Designing a nanobody against a Hyphomicrobiales DNA-binding protein

The target, a DNA-binding protein from Hyphomicrobiales: MKIQAEPPIDLVWGAAEIGKEINRKPRQTFHMLESGLLPARKVGNQWVAERGKLRAFFLGDGEQAA

The starting nanobody, numbered sequentially along the chain: QVQLQESGGGSVQAGGSLRLSCVASGSTSGIRLTDWYRQAPGKQRELVAGIMRDGSTNYGDFVKGRFTISRDNAKNTVYLQMDSLKPEDTAVYYCAAIVRLGPGVNKLYWGHGTQVTVSS

All structures and outcomes here are computed, and none has been confirmed by experiment.

1. Does R32Y/D35R gain or lose affinity relative to the starting design? Prediction: it loses a great deal. In the nanobody's CDR1, Arg32 rests against target Leu37, and Asp35 forms a salt bridge with target Arg24. The variant has no reliable bound pose. Arginine at 35 would set two positive charges face to face, a plausible cause, though Tyr32 may contribute. The starting design stays as the current lead.

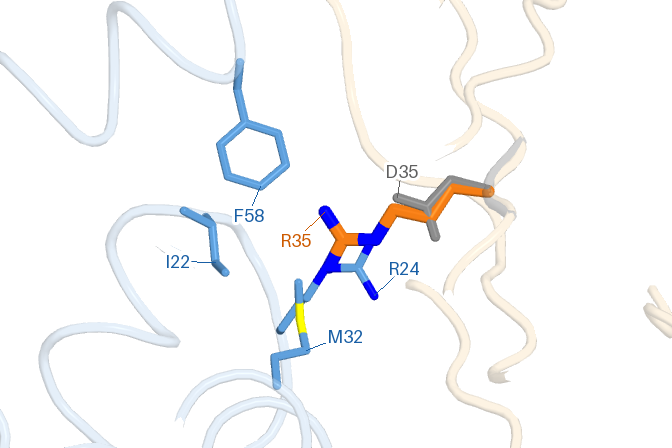
D35R near target Ile22, Arg24, Met32 and Phe58, with the variant laid onto the earlier design's pose; close-ups show old side chains in gray, new ones in orange and target residues in blue. Here and below, any dashes link polar atoms that lie close in one sampled model; the discussion ignores those that don't recur across predictions.

2. Does D35H/G50N reduce binding to the target? Prediction: yes, sharply. The nanobody cannot be placed with confidence. Histidine is mostly neutral, so it would be a poor substitute for Asp35 opposite target Arg24. In CDR2, Gly50 only grazes target Gln28, and asparagine adds bulk where there was no side chain. Either could be responsible, and neither is kept.

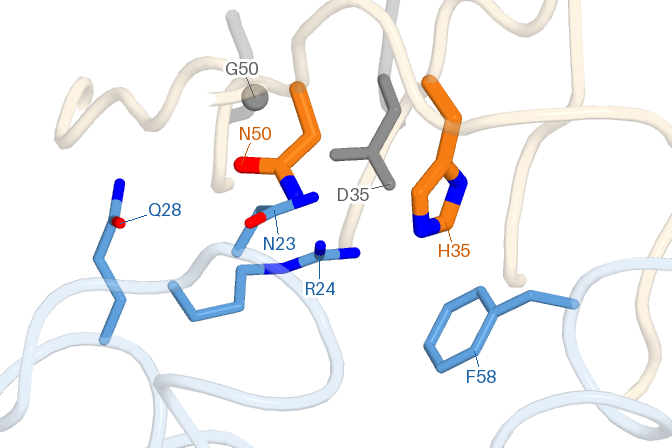
D35H/G50N beside target Asn23, Arg24, Gln28 and Phe58.

3. What is the expected binding outcome of R32M/M52Y/Y59W? Prediction: probably little change. The nanobody shifts its pose. Its Met32 lies against target Leu37, as arginine did. In CDR2, Met52 covered target Gln28, His31 and Met32, whereas Tyr52 meets His31 and Leu37. Tyr59 skimmed target Lys25, while Trp59 makes a backbone hydrogen bond to target Gln28. Nanobody Leu33, Tyr37 and Asp61 also pick up target Leu37, Arg24 and Lys25, respectively. The rearrangement brings no net benefit, so the current lead stands.

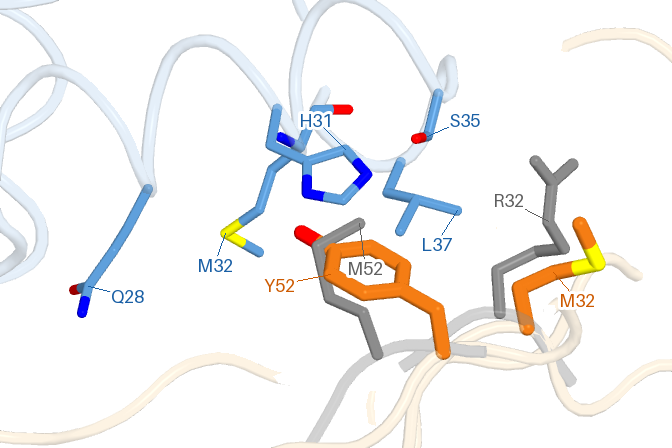
M52Y and R32M with target Gln28, His31, Met32, Ser35 and Leu37.

4. Is N58E/R100Y likely to strengthen binding? Prediction: no, it probably weakens it. In the current lead, CDR2's Asn58 sits against target Gln28 and hydrogen-bonds to it, while CDR3's Arg100 bonds to the backbone of target Ser35. The variant's pose is uncertain. Glutamate is longer than asparagine, and tyrosine lacks arginine's flexible reach, so both polar contacts may suffer. The pair is dropped.

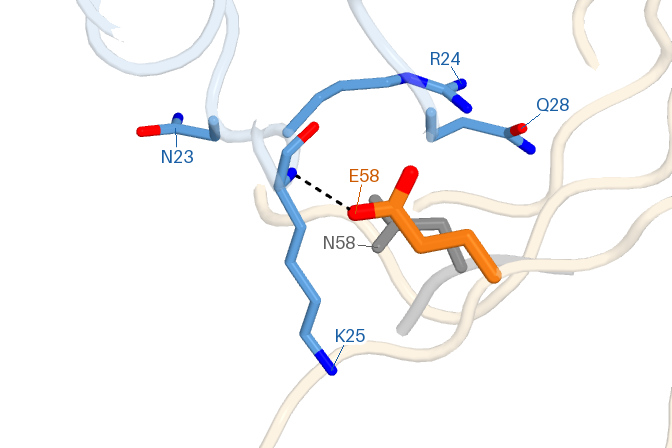
N58E near target Asn23, Arg24, Lys25 and Gln28.

5. Is the L33F/S56A/Y59H variant predicted to bind the target more strongly? Prediction: no, it appears to bind more weakly. Leu33 in CDR1 nestles against target Met32. Ser56 in CDR2 only brushes target Gln28 and His31, and nanobody Tyr59 is similarly marginal at target Lys25. No trustworthy complex emerges. Phenylalanine may be too bulky at 33, but the mutations cannot be separated, and all are discarded.

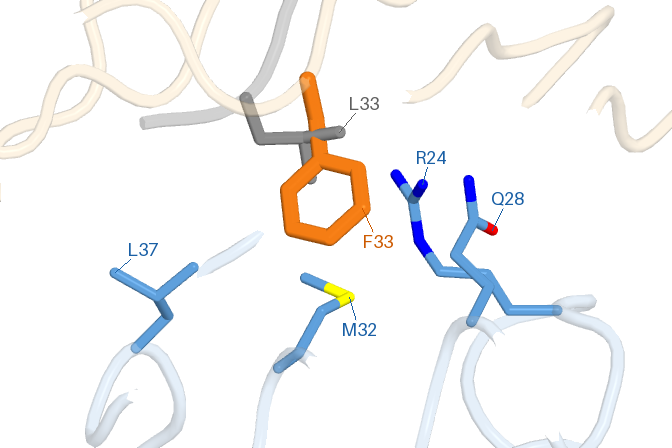
L33F among target Arg24, Gln28, Met32 and Leu37.

6. Does N58H/P103E/N106Y raise binding? Prediction: it doesn't; it lowers it greatly. Besides replacing the nanobody's Asn58, which bonds to target Gln28, this design removes CDR3's Asn106, which bonds to the backbone of target Gly36 and touches Leu37. Nanobody Pro103 has no lasting contact, though it may shape the loop. With no dependable pose to inspect, one guess is that rings fit poorly where the small amides sat. The current lead is unchanged.

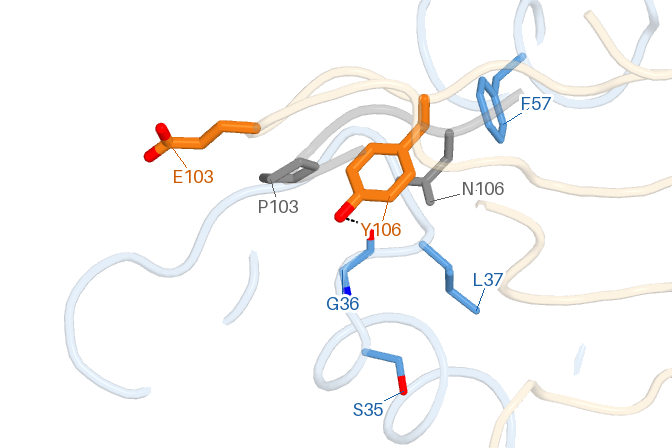
N106Y and P103E with target Ser35, Gly36, Leu37 and Phe57.

7. Does Y59D/I98M gain or lose affinity against the current lead? Prediction: it loses affinity. Ile98 in CDR3 fits against the target's hydrophobic Leu37 and Phe57, while nanobody Tyr59 hardly reaches target Lys25. The variant's placement is unresolved. Methionine is also hydrophobic, but it may fill that spot less snugly than branched isoleucine. The part played by Asp59 is unknown, and neither mutation is kept.

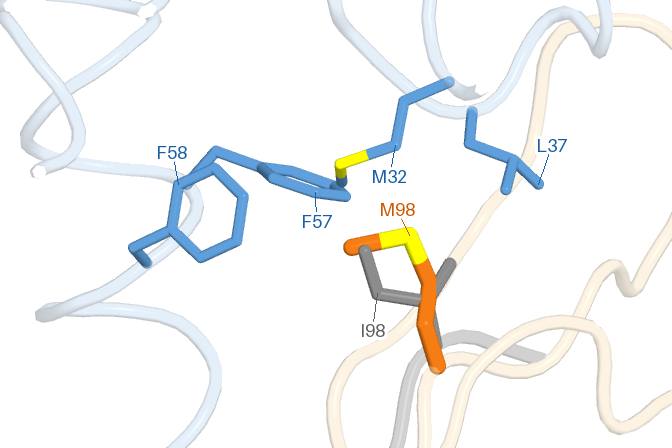
I98M near target Met32, Leu37, Phe57 and Phe58.

8. Does G50S/S56D reduce binding to the target? Prediction: no, it increases it. Both CDR2 positions were on the fringe of contact. Asp56 now forms a salt bridge with target Arg27 and both leans on and hydrogen-bonds to His31, while Ser50 lightly touches target Arg24. Elsewhere, nanobody Tyr37 gains a hydrogen bond to target Arg24, and target Lys25 gains a backbone hydrogen bond from nanobody Tyr59 and a salt bridge from Asp61. An acid plausibly suits this basic stretch, though the credit belongs to the pair. This design becomes the current lead.

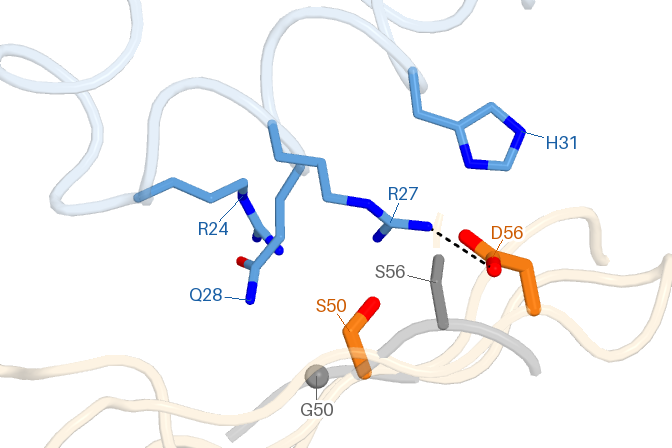
S56D and G50S with target Arg24, Arg27, Gln28 and His31.

9. What is the expected binding outcome of L33S/Y59D? Prediction: probably diminished binding. In the current lead, nanobody Leu33 touches both Met32 and Leu37 of the target, and Tyr59 has its backbone bond to target Lys25. The variant yields no convincing pose. Small, polar serine would leave those greasy side chains less covered, which may explain the loss, although Asp59 could share the blame. Both are set aside.

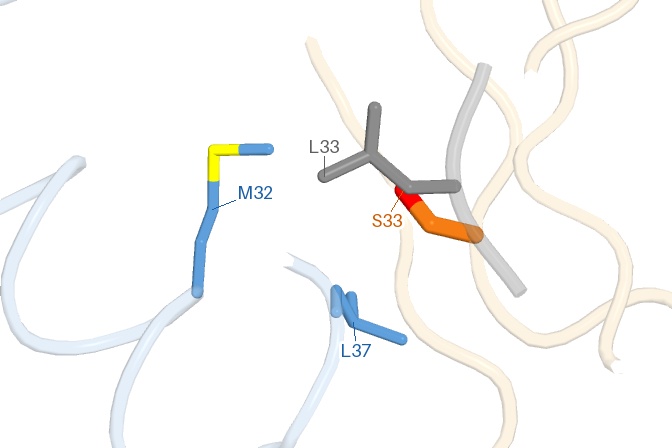
L33S beside target Met32 and Leu37.

10. Is D54Q/Y59D likely to strengthen binding? Prediction: no, it is probably neutral. In CDR2, Asp59 trades tyrosine's backbone bond for a salt bridge with target Lys25, and Gln54 grazes target Ser35 where aspartate grazed His31. Nanobody Asn58 gains contact with target Lys25, but Asp56 stops packing against target His31. The current lead stays. Since Asp59 is tolerated here, L33S looks the likelier culprit in design 9.

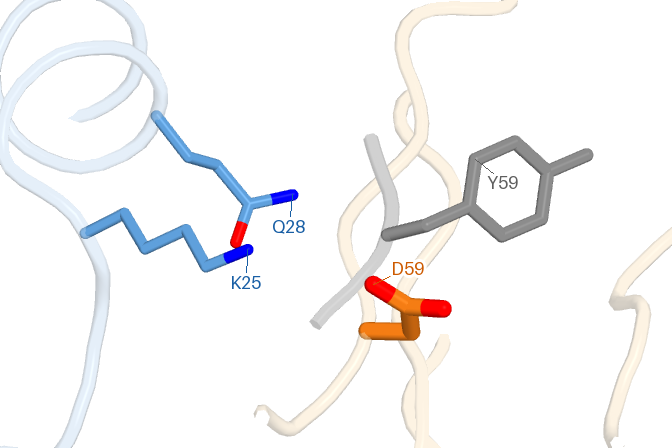
Y59D near target Lys25 and Gln28.

11. Is the N106V/L108G variant predicted to bind the target more strongly? Prediction: no, it appears weaker. In the current lead's CDR3, Asn106 bonds to the backbone of target Gly36 and touches Phe57, while Leu108 lies across target Phe57 and Phe58. The new pose is unreliable. Valine's side chain cannot hydrogen-bond, and glycine offers the aromatic rings no cover, so either loss could matter. Neither mutation is carried forward.

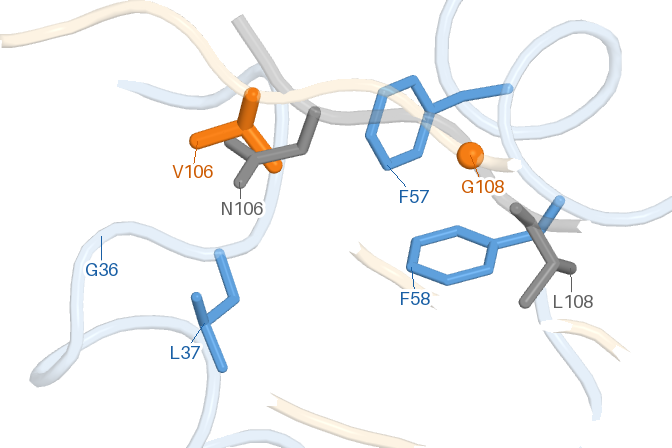
N106V/L108G with target Gly36, Leu37, Phe57 and Phe58.

12. Does N58T/Y59K/L108Y raise binding? Prediction: it does, by a wide margin. In the current lead, nanobody Asn58 bonds to target Arg27 and rests on Gln28; Thr58 keeps only the Gln28 contact. Nanobody Lys59 preserves the backbone bond to target Lys25, and Tyr108 meets target Phe57 and Phe58, as leucine did. These contacts do not explain so large a gain. A broad aromatic ring may suit the phenylalanines better, but no variant isolates it. All three mutations enter the current lead.

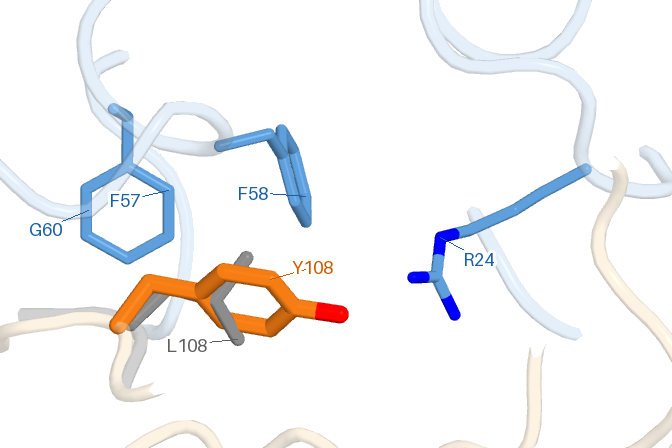
L108Y near target Arg24, Phe57, Phe58 and Gly60.

13. Does D35Q/G104N gain or lose affinity relative to the current lead? Prediction: it loses heavily. Glutamine removes the charge that nanobody Asp35 pairs with target Arg24, and no credible pose remains. Gly104 in CDR3 makes no steady contact, although replacing it could strain the loop. The repeated losses when Asp35 changes suggest that its negative charge matters. The pair is rejected.

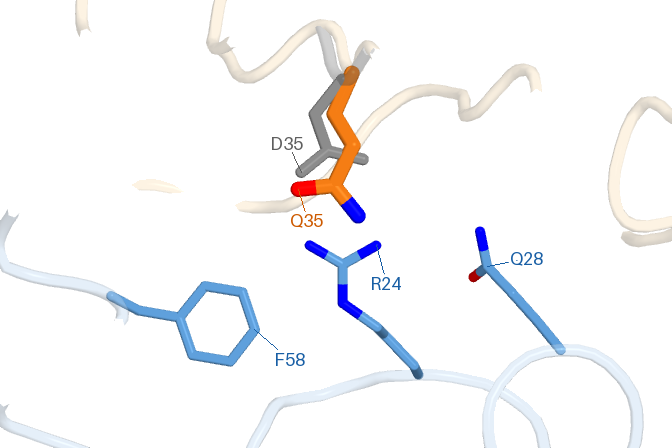
D35Q near target Arg24, Gln28 and Phe58, with the variant laid onto the earlier design's pose.

14. Does T58N/Y108H reduce binding to the target? Prediction: yes, it reduces it. The nanobody's restored Asn58 adds a hydrogen bond to target Gln28. Its His108 still meets target Phe57 and Phe58 and bonds to the latter's backbone, and its Ile98 reaches that phenylalanine too. However, target Lys25 loses its backbone bond with nanobody Lys59 and its salt bridge with Asp61. Those losses, or the smaller, more polar ring at 108, may outweigh the new bonds. Thr58 and Tyr108 stay.

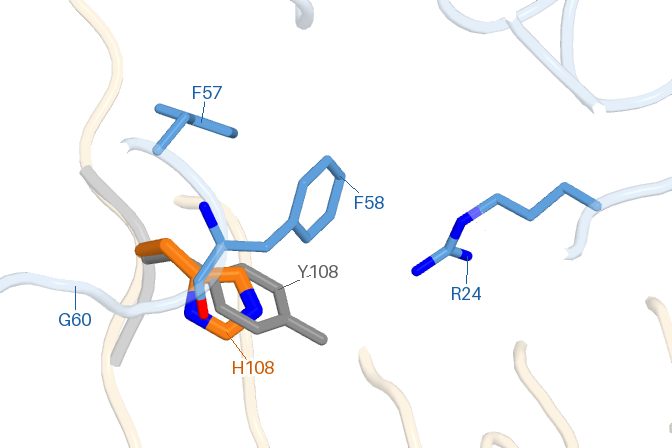
Y108H with target Arg24, Phe57, Phe58 and Gly60.

15. What is the expected binding outcome of D35R/S50P? Prediction: probably much weaker binding. In the current lead, nanobody Asp35 pairs with target Arg24, and Ser50 now hydrogen-bonds to target Arg24 and Gln28. The variant cannot be positioned reliably. Arginine would repel Arg24, while proline removes the hydroxyl and may distort the strand. Neither is adopted.

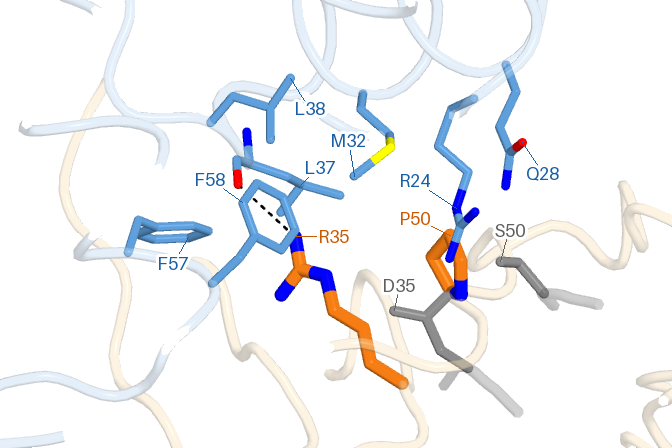
D35R/S50P among target Arg24, Gln28, Met32, Leu37, Phe57 and Phe58.

16. Is M52Y/Y108G likely to strengthen binding? Prediction: no, it probably weakens it severely. Nanobody Met52 lies against target His31 and Met32, and Tyr108 covers target Phe57 and Phe58. The variant's binding mode is uncertain. Tyr52 was tolerated in design 3, albeit with other mutations and a shifted pose, so stripping the side chain from 108 seems the likelier cause. The current lead holds.

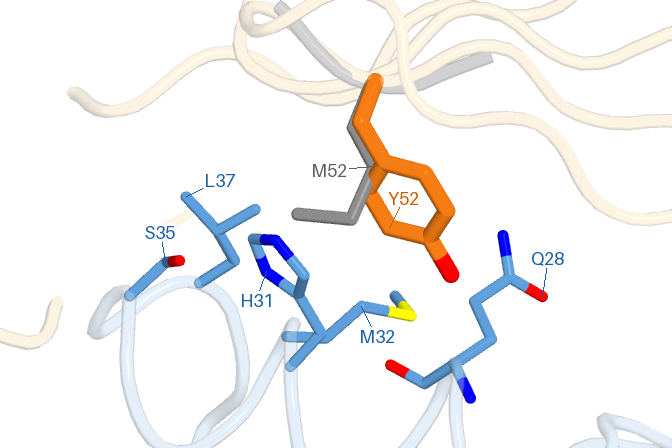
M52Y near target Gln28, His31, Met32, Ser35 and Leu37, with the variant laid onto the earlier design's pose.

The best overall is design 12, which carries G50S/S56D/N58T/Y59K/L108Y. It has a confidently modelled interface and is predicted to bind far better than the start.

Its sequence: QVQLQESGGGSVQAGGSLRLSCVASGSTSGIRLTDWYRQAPGKQRELVASIMRDGDTTKGDFVKGRFTISRDNAKNTVYLQMDSLKPEDTAVYYCAAIVRLGPGVNKYYWGHGTQVTVSS

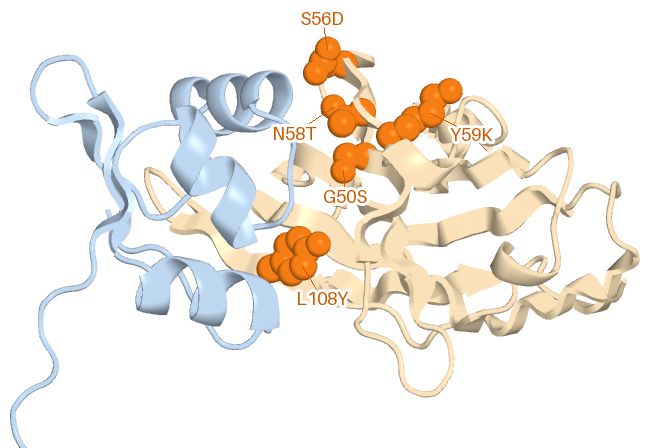
The whole final complex, with the target in pale blue, the nanobody in pale orange and side chains that differ from the start as orange spheres.

What does this target want from a binder? On its basic side, the predictions favor acids and small polar groups. Nanobody Asp35 pairs with target Arg24, supported by hydrogen bonds from Tyr37 and Ser50 and by packing from Leu47. Nanobody Asp61 and the backbone at 59 hold target Lys25, Thr58 rests on target Gln28, and Asp54 and Asp56 flank target His31. The salt bridge from Asp56 to target Arg27 does not persist in the final model.

On the hydrophobic side, the predictions favor good cover: nanobody Leu33 and Met52 on target Met32, Ile98 on target Leu37 and Phe57, and Tyr108 across target Phe57 and Phe58. Nanobody Arg100 and Asn106 supply hydrogen bonds to the target's backbone at Ser35 and Gly36.

Mutations always came in groups, so lessons about single positions are inferences. Even so, the predictions argue against removing the negative charge at nanobody position 35, putting serine or phenylalanine at 33, replacing Asn106 with valine or tyrosine, or cutting 108 down to glycine.